A nanobody against a bacterial DUF4160 domain-containing protein

An isoleucine on a helix of the target, a bacterial DUF4160 domain-containing protein, marks this site, with several nanobody side chains gathered around it. All structures and binding outcomes here are computational predictions, not measurements.

Target sequence: MPKISEFFGIRIFMYWNDHNPPHFHAEYNDLKALISIQDGVVIEGMLPNRQLKLVLAWCEIHKSELMENWLIAEQHGEIHKIKPLQ

Starting nanobody: QVQLVESGGGMVQPGGSLRLSCAASGFTFSDANMSWVRRAPGKGPEWVSSIEEKSGEKLYADSVKGRFTISRDNAKNTLYLQMNSLKPEDTALYYCAKLSYSDGKGSFDWGQGTQVTVSS

This is the structural model for those sequences.
Amino acid sequence: MPKISEFFGIRIFMYWNDHNPPHFHAEYNDLKALISIQDGVVIEGMLPNRQLKLVLAWCEIHKSELMENWLIAEQHGEIHKIKPLQ
Amino acid sequence: QVQLVESGGGMVQPGGSLRLSCAASGFTFSDANMSWVRRAPGKGPEWVSSIEEKSGEKLYADSVKGRFTISRDNAKNTLYLQMNSLKPEDTALYYCAKLSYSDGKGSFDWGQGTQVTVSS
Repeated sequence: MPKISEFFGIRIFMYWNDHNPPHFHAEYNDLKALISIQDGVVIEGMLPNRQLKLVLAWCEIHKSELMENWLIAEQHGEIHKIKPLQ
Repeated sequence: QVQLVESGGGMVQPGGSLRLSCAASGFTFSDANMSWVRRAPGKGPEWVSSIEEKSGEKLYADSVKGRFTISRDNAKNTLYLQMNSLKPEDTALYYCAKLSYSDGKGSFDWGQGTQVTVSS
């Protein structure tokens, strides 16, 4: 699956033609969460609070790039890497 | 209402130093996760550093680690960024940002930014 970023042990993925709302997947160890891009909220799963704060900060900082990737993914295009926090 | 006011920017030669300040009001500063984010000309935003609200743990982007130091003074409701060994690539508008989150929902409040220009 396309990994679009990685920082502080957190791996970020976005899948082609995924269900709405626009979201990405974050993984830390064996925990997984789906994060709403526009609302900045966990819509499924969980992460520990420290990692979640980092993911939410990253999401807000890169919200435009994440939405651009989502639209590209809906059209089966090539999803771009996004600059990590570290 | 949340207010974040950055100051301390300016022009400096490569290798120089600056100290940025962010005066905060309208919230309980000691409970807030605080960050510095920068935007270079023609580029998207770049996370610089964060300081955790309770533990005081400091995190840095690799590009600034060892040169920049984030700190906070909860008694003065002020966030700081000490920037040493400045490079032209550090030229950017620097924003103070407050992360608010509860129940898995997060949002940022931003200041207006303070300009840092590193050039000869």

Numbering runs sequentially along each chain and follows no antibody scheme. The isoleucine is target Ile61, met by binder Val37, Pro45 and Trp47 from the framework and Phe108 from CDR3. Glutamates in CDR2 pair with target Arg50 and Lys53, while the CDR3 backbone hydrogen-bonds to a target strand, Gly40 to Val42. Each mutant is compared with the parent, meaning the best design so far.

1. Against the target, the E57D form is predicted to perform on a par with the parent. Binder Glu57 in CDR2 forms a salt bridge with target Arg50, and the shorter aspartate keeps that bridge while also resting against the arginine. Either acid seems able to reach its partner. The parent keeps Glu57.

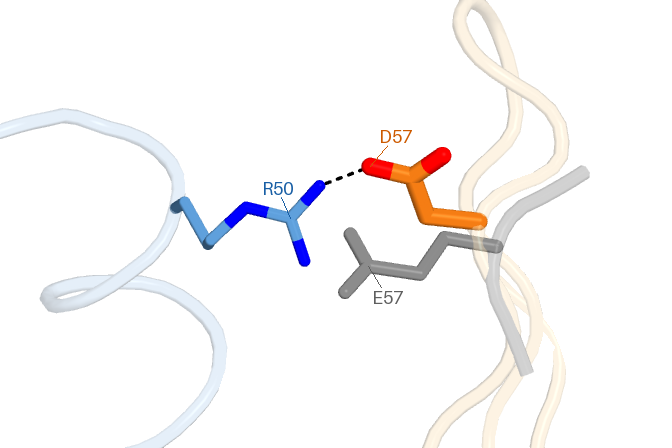
E57D beside target Arg50, with the old side chain in gray, the new one in orange and the target in blue. These views use one predicted model apiece and draw its polar contacts as dashes; the description keeps to bonds found in a majority of the models.

2. Predicted binding with G106N worsens. Binder Gly106 in CDR3 makes a backbone hydrogen bond with target Gly40. The mutant cannot be placed reliably, so its contacts are unknown, but a side chain may crowd this close approach between backbones. Glycine stays.

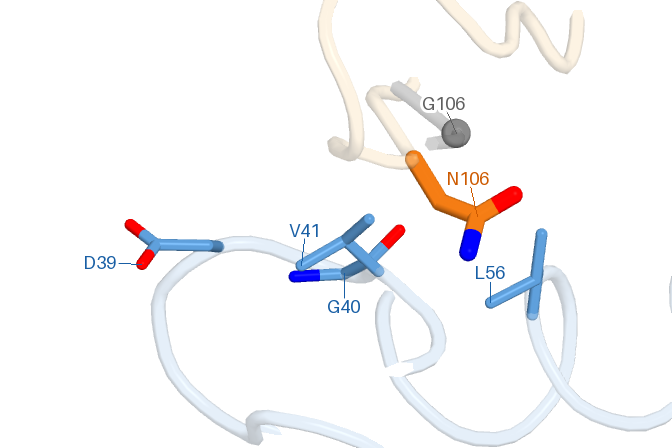
G106N laid onto the parent's pose, with target Asp39, Gly40, Val41 and Leu56.

3. With the parent as the baseline, L59E lowers computed affinity for the target. Binder Leu59 in CDR2 lies against target Phe8 and Leu54, both hydrophobic. No dependable arrangement emerges for the glutamate mutant. A charge beside this patch would plausibly lose water without gaining a partner, and Leu59 is retained.

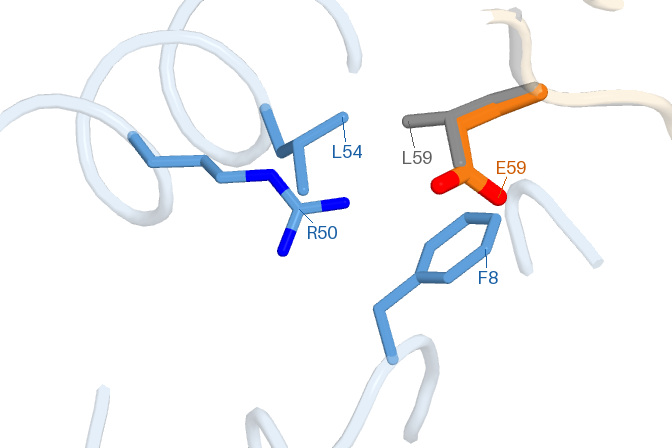
L59E laid onto the parent's pose, with target Phe8, Arg50 and Leu54.

4. Versus the parent, F108V is predicted to bind worse. Binder Phe108 covers Ala57, Glu60 and Ile61 on the target helix. The short, branched valine may be unable to span that surface, although the mutant's position is too uncertain to confirm this. The substitution is dropped.

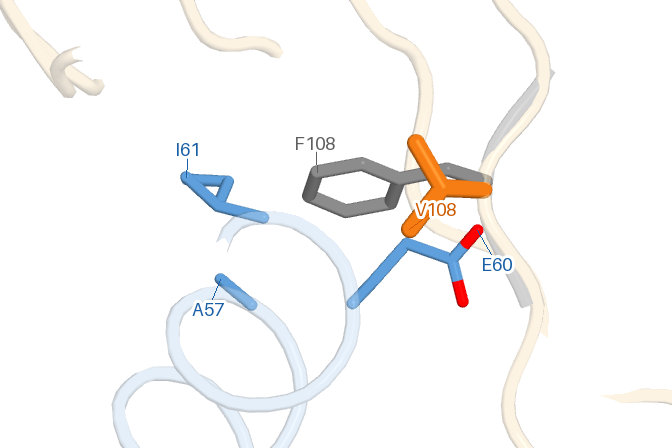
F108V laid onto the parent's pose, with target Ala57, Glu60 and Ile61.

5. With G106A, affinity for the target is expected to decrease. The modelled complex is unreliable, leaving the fate of the backbone bond to target Gly40 unknown. Since even a methyl group is unfavorable, binder position 106 probably needs the small size or backbone freedom of glycine. The parent is unchanged.

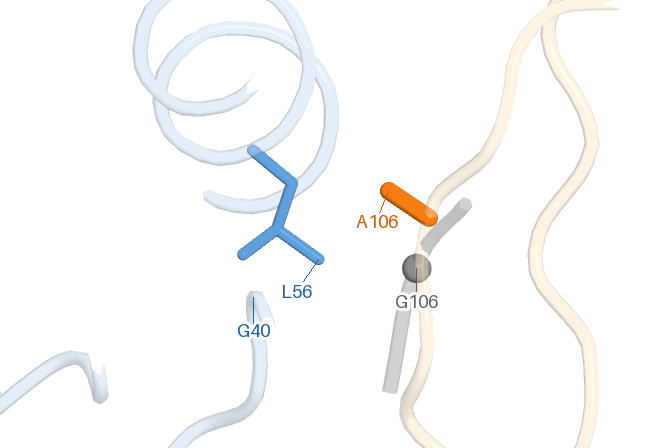
G106A with target Gly40 and Leu56.

6. N33W: a better binder, by prediction. Binder Asn33 in CDR1 only grazes target Lys53, whereas tryptophan lies against both Lys53 and Leu54. Its broad ring likely suits the leucine and the hydrocarbon stem of the lysine. Elsewhere, binder Glu52 gains a salt bridge to target Arg50, binder Leu59 leaves target Phe8, and binder Gly104 loses its backbone bond to target Val42. This mutant becomes the parent.

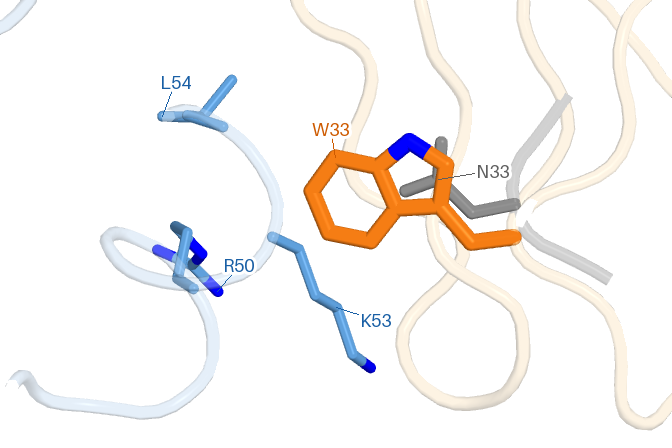
N33W with target Arg50, Lys53 and Leu54.

7. The E52T form performs about as well as the parent in the model. Binder Glu52 in CDR2 touches target Arg50 and pairs with its charge, while threonine makes no lasting contact with the target. That salt bridge appears dispensable, perhaps because binder Glu57 also engages the arginine. Glu52 stays.

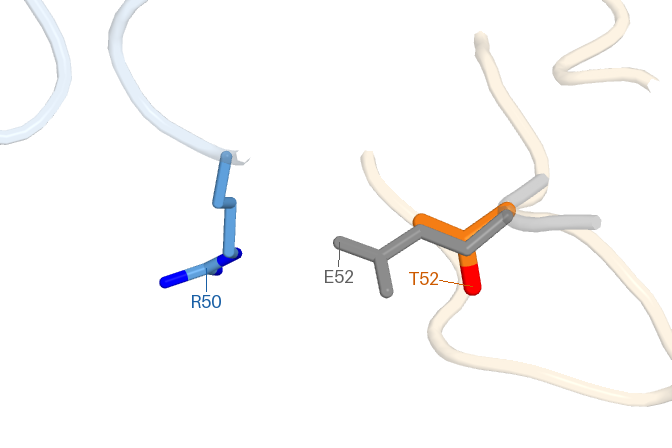
E52T with target Arg50.

8. Modelled binding with F108L improves. In this parent, binder Phe108 touches target Ala57 and Glu60, and leucine reaches Ile61 as well. Binder Tyr101 gains a hydrogen bond to target Asn49, binder Gly104 recovers its bond to target Val42, and framework Trp110 meets target Ile61, although binder Trp33 leaves target Lys53. Leucine may fit the helix in a way that lets the rest of CDR3 settle. F108L is carried forward.

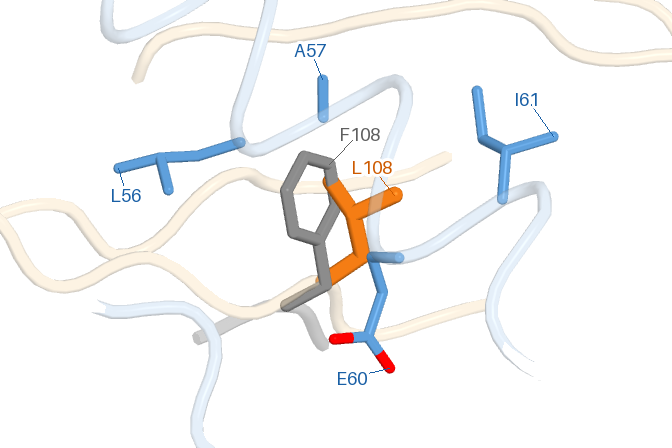
F108L with target Leu56, Ala57, Glu60 and Ile61.

9. Relative to the parent, Y101F lowers predicted affinity. Binder Tyr101 in CDR3 rests on target Leu52, Lys53 and Leu56 and hydrogen-bonds to Asn49. Phenylalanine preserves the packing but lacks the hydroxyl and loses the bond, which suggests that this polar link matters. Tyrosine is retained.

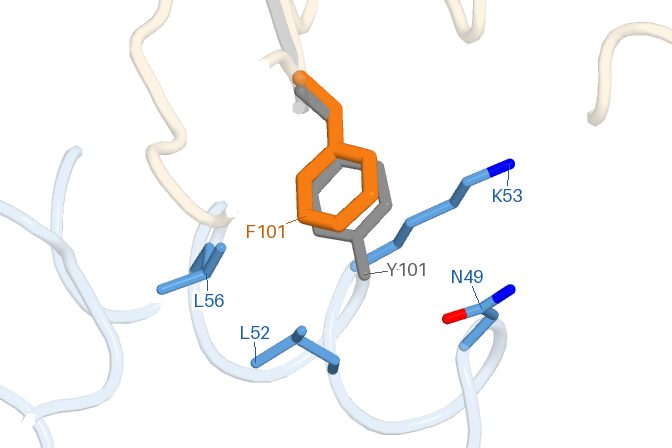
Y101F with target Asn49, Leu52, Lys53 and Leu56.

10. Versus the parent, W33F is computed to bind about equally well. Binder Trp33 sits against target Ala57 in this parent, and phenylalanine sits against Lys53 instead. Binder Glu52 also switches its salt bridge from target Arg50 to Lys53. Either aromatic ring seems adequate along this stretch of helix, and Trp33 remains.

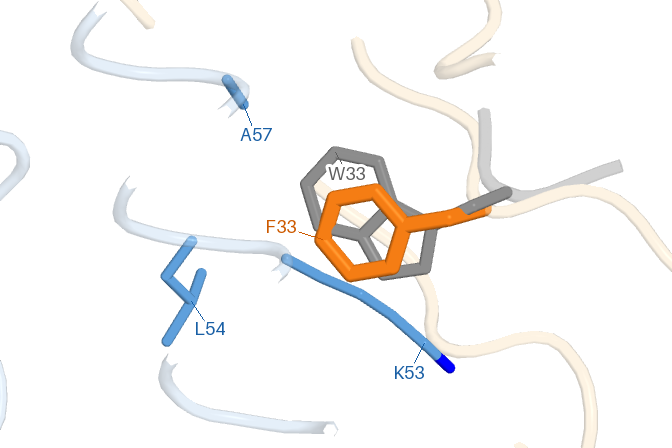
W33F with target Lys53, Leu54 and Ala57.

11. With Y101R, predicted affinity stays about level. Arginine keeps the hydrogen bond to target Asn49 and the contact with Leu56, but gives up Leu52 and Lys53. Binder Trp33 picks up target Lys53, binder Glu52 moves from target Arg50 to Lys53, and the backbone bond between binder Gly104 and target Val42 disappears. Taken with Y101F, this suggests that reaching Asn49 matters more than having a ring. The parent keeps Tyr101.

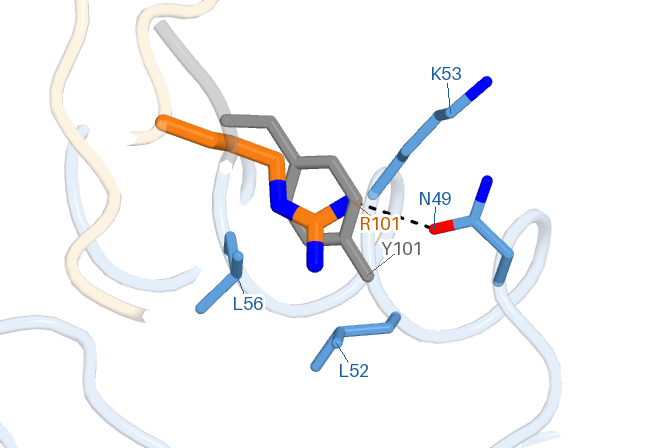
Y101R with target Asn49, Leu52, Lys53 and Leu56.

12. G104I: a better binder in the model. Binder Gly104 in CDR3 offers only a backbone hydrogen bond to target Val42. Isoleucine keeps it and adds packing against target Val41 and Val42, while binder Glu52 loses its bridge to target Arg50. Covering the strand's hydrophobic side chains probably accounts for the gain. G104I joins the parent.

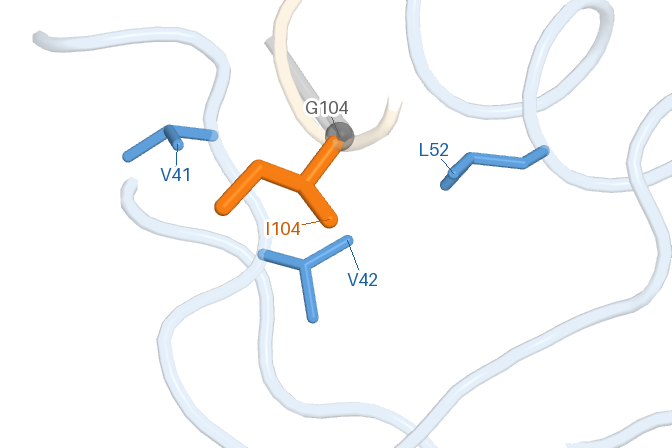
G104I with target Val41, Val42 and Leu52.

13. Against the target, the L108F form is predicted to perform far worse than the parent. Binder Leu108 now touches target Glu60 and Ile61, and the restored phenylalanine touches both plus Ala57. The contacts alone do not explain so large a loss, though the bulkier, rigid ring may be a poorer fit. Leucine stays.

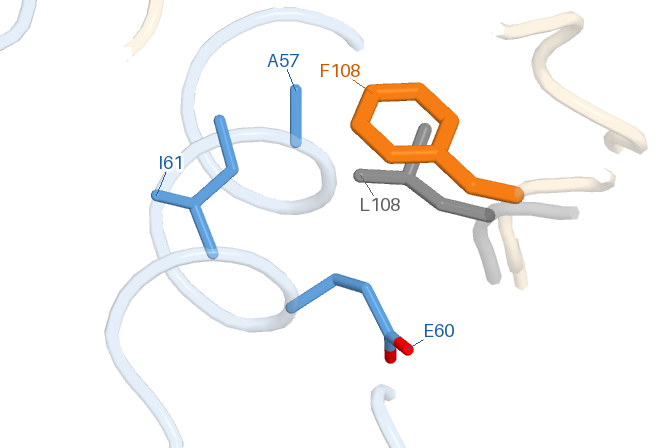
L108F with target Ala57, Glu60 and Ile61.

14. Computed binding with Y101I worsens sharply. Isoleucine still meets target Lys53 and Leu56, but loses Leu52 and all contact with Asn49, including the hydrogen bond. Binder Glu52 regains its bridge to target Arg50 without making up the difference. A short, nonpolar side chain apparently lacks both the reach and the chemistry for this spot, and Tyr101 is kept.

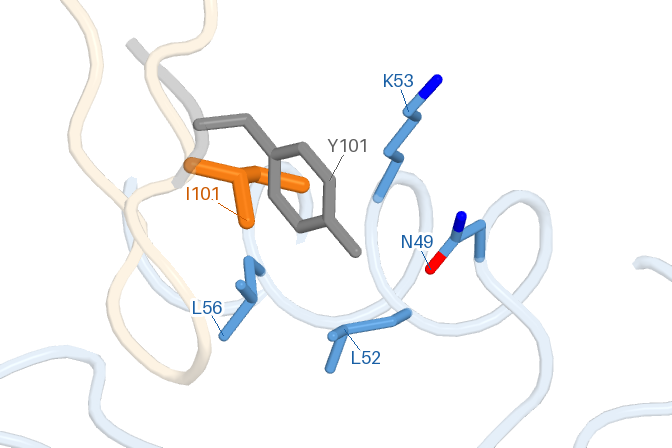
Y101I with target Asn49, Leu52, Lys53 and Leu56.

15. With the parent as the baseline, L99D greatly lowers predicted affinity. Binder Leu99 in CDR3 leans on target Lys53, and the aspartate mutant yields no trustworthy bound structure. An acid might seem a natural partner for lysine, but this position probably meets its hydrocarbon stem, where a short charged group would be poorly accommodated. Leu99 remains.

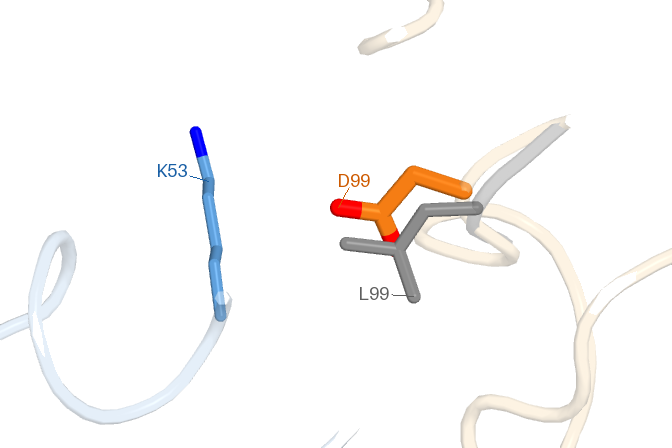
L99D laid onto the parent's pose, with target Lys53.

16. Versus the parent, G106H is expected to bind far worse. Histidine hydrogen-bonds to the backbone of target Gly40 and touches Gly40 and Leu56, but the original bond between backbones is gone. Binder Ile104 loses its packing with target Val41 and its bond to Val42, and binder Tyr101 leaves target Lys53, though binder Leu59 gains target Leu54. The added bulk seems to displace CDR3 along the strand. Glycine is retained.

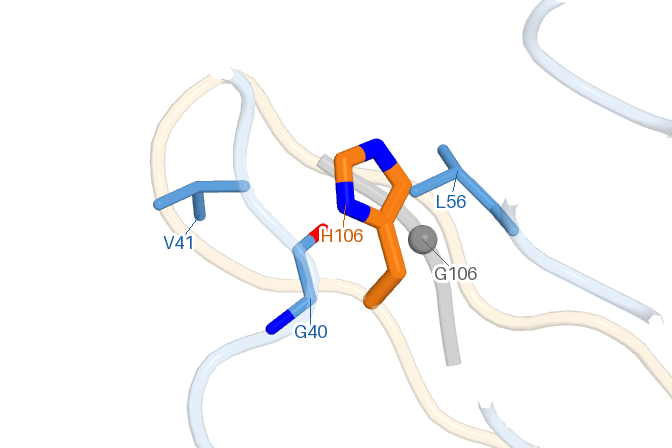
G106H with target Gly40, Val41 and Leu56.

17. With L108A, modelled affinity falls steeply. Alanine keeps the contact with target Glu60 but no longer reaches Ile61. Binder Leu99 shifts from target Lys53 to Ala57, and binder Tyr101 loses its hydrogen bond to target Asn49. Too small a side chain here appears to unsettle the wider loop. The parent stands.

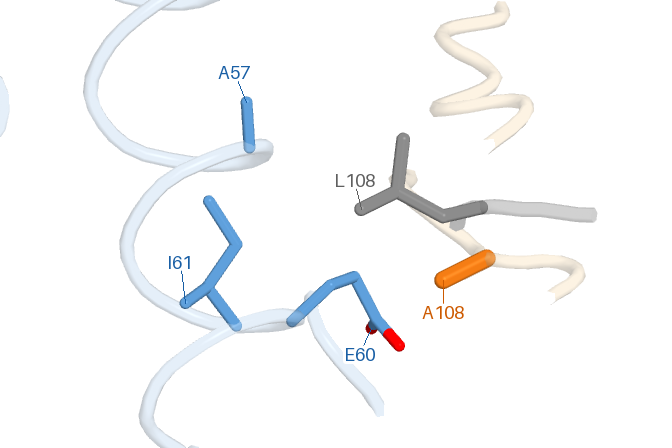
L108A with target Ala57, Glu60 and Ile61.

The best design of the series carries N33W/G104I/F108L. It is predicted to bind far better than the starting nanobody, and its interface is modelled with moderate confidence.

Final sequence: QVQLVESGGGMVQPGGSLRLSCAASGFTFSDAWMSWVRRAPGKGPEWVSSIEEKSGEKLYADSVKGRFTISRDNAKNTLYLQMNSLKPEDTALYYCAKLSYSDIKGSLDWGQGTQVTVSS

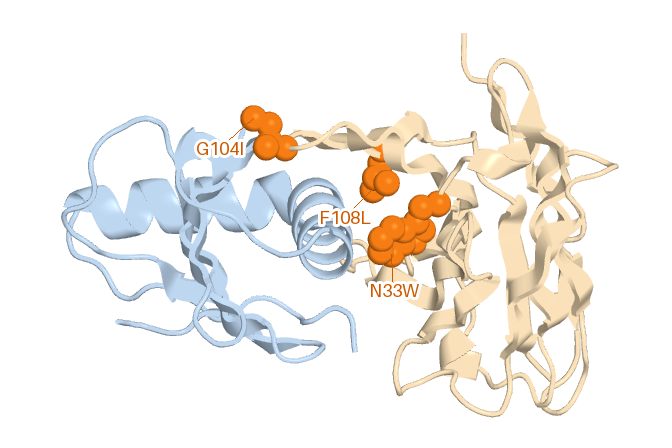
The whole final complex, with the target in pale blue, the binder in pale orange and the side chains of N33W/G104I/F108L as orange spheres.

The predictions favor a binder whose CDR3 fits both the target's helical face and its strand. Against target Glu60 and Ile61, binder position 108 does best with leucine among the residues tried. Along the strand, the model prefers a hydrophobic isoleucine at binder position 104 and glycine at 106, with both backbone hydrogen bonds intact. Binder position 101 favors a long side chain that can hydrogen-bond to target Asn49, either tyrosine or arginine, and position 33 favors an aromatic ring.

Binder Val37, Pro45, Trp47 and Trp110 surround target Ile61, while binder Glu46, Glu53 and Glu57 pair with target Lys83, Lys53 and Arg50, respectively. Of these, only Glu57 is varied, and aspartate serves about as well. The acid at binder position 52 appears optional. The predictions argue against acids in place of binder Leu59 or Leu99, added side chains at 106, purely nonpolar residues at 101, and residues at 108 that are either smaller or bulkier than leucine.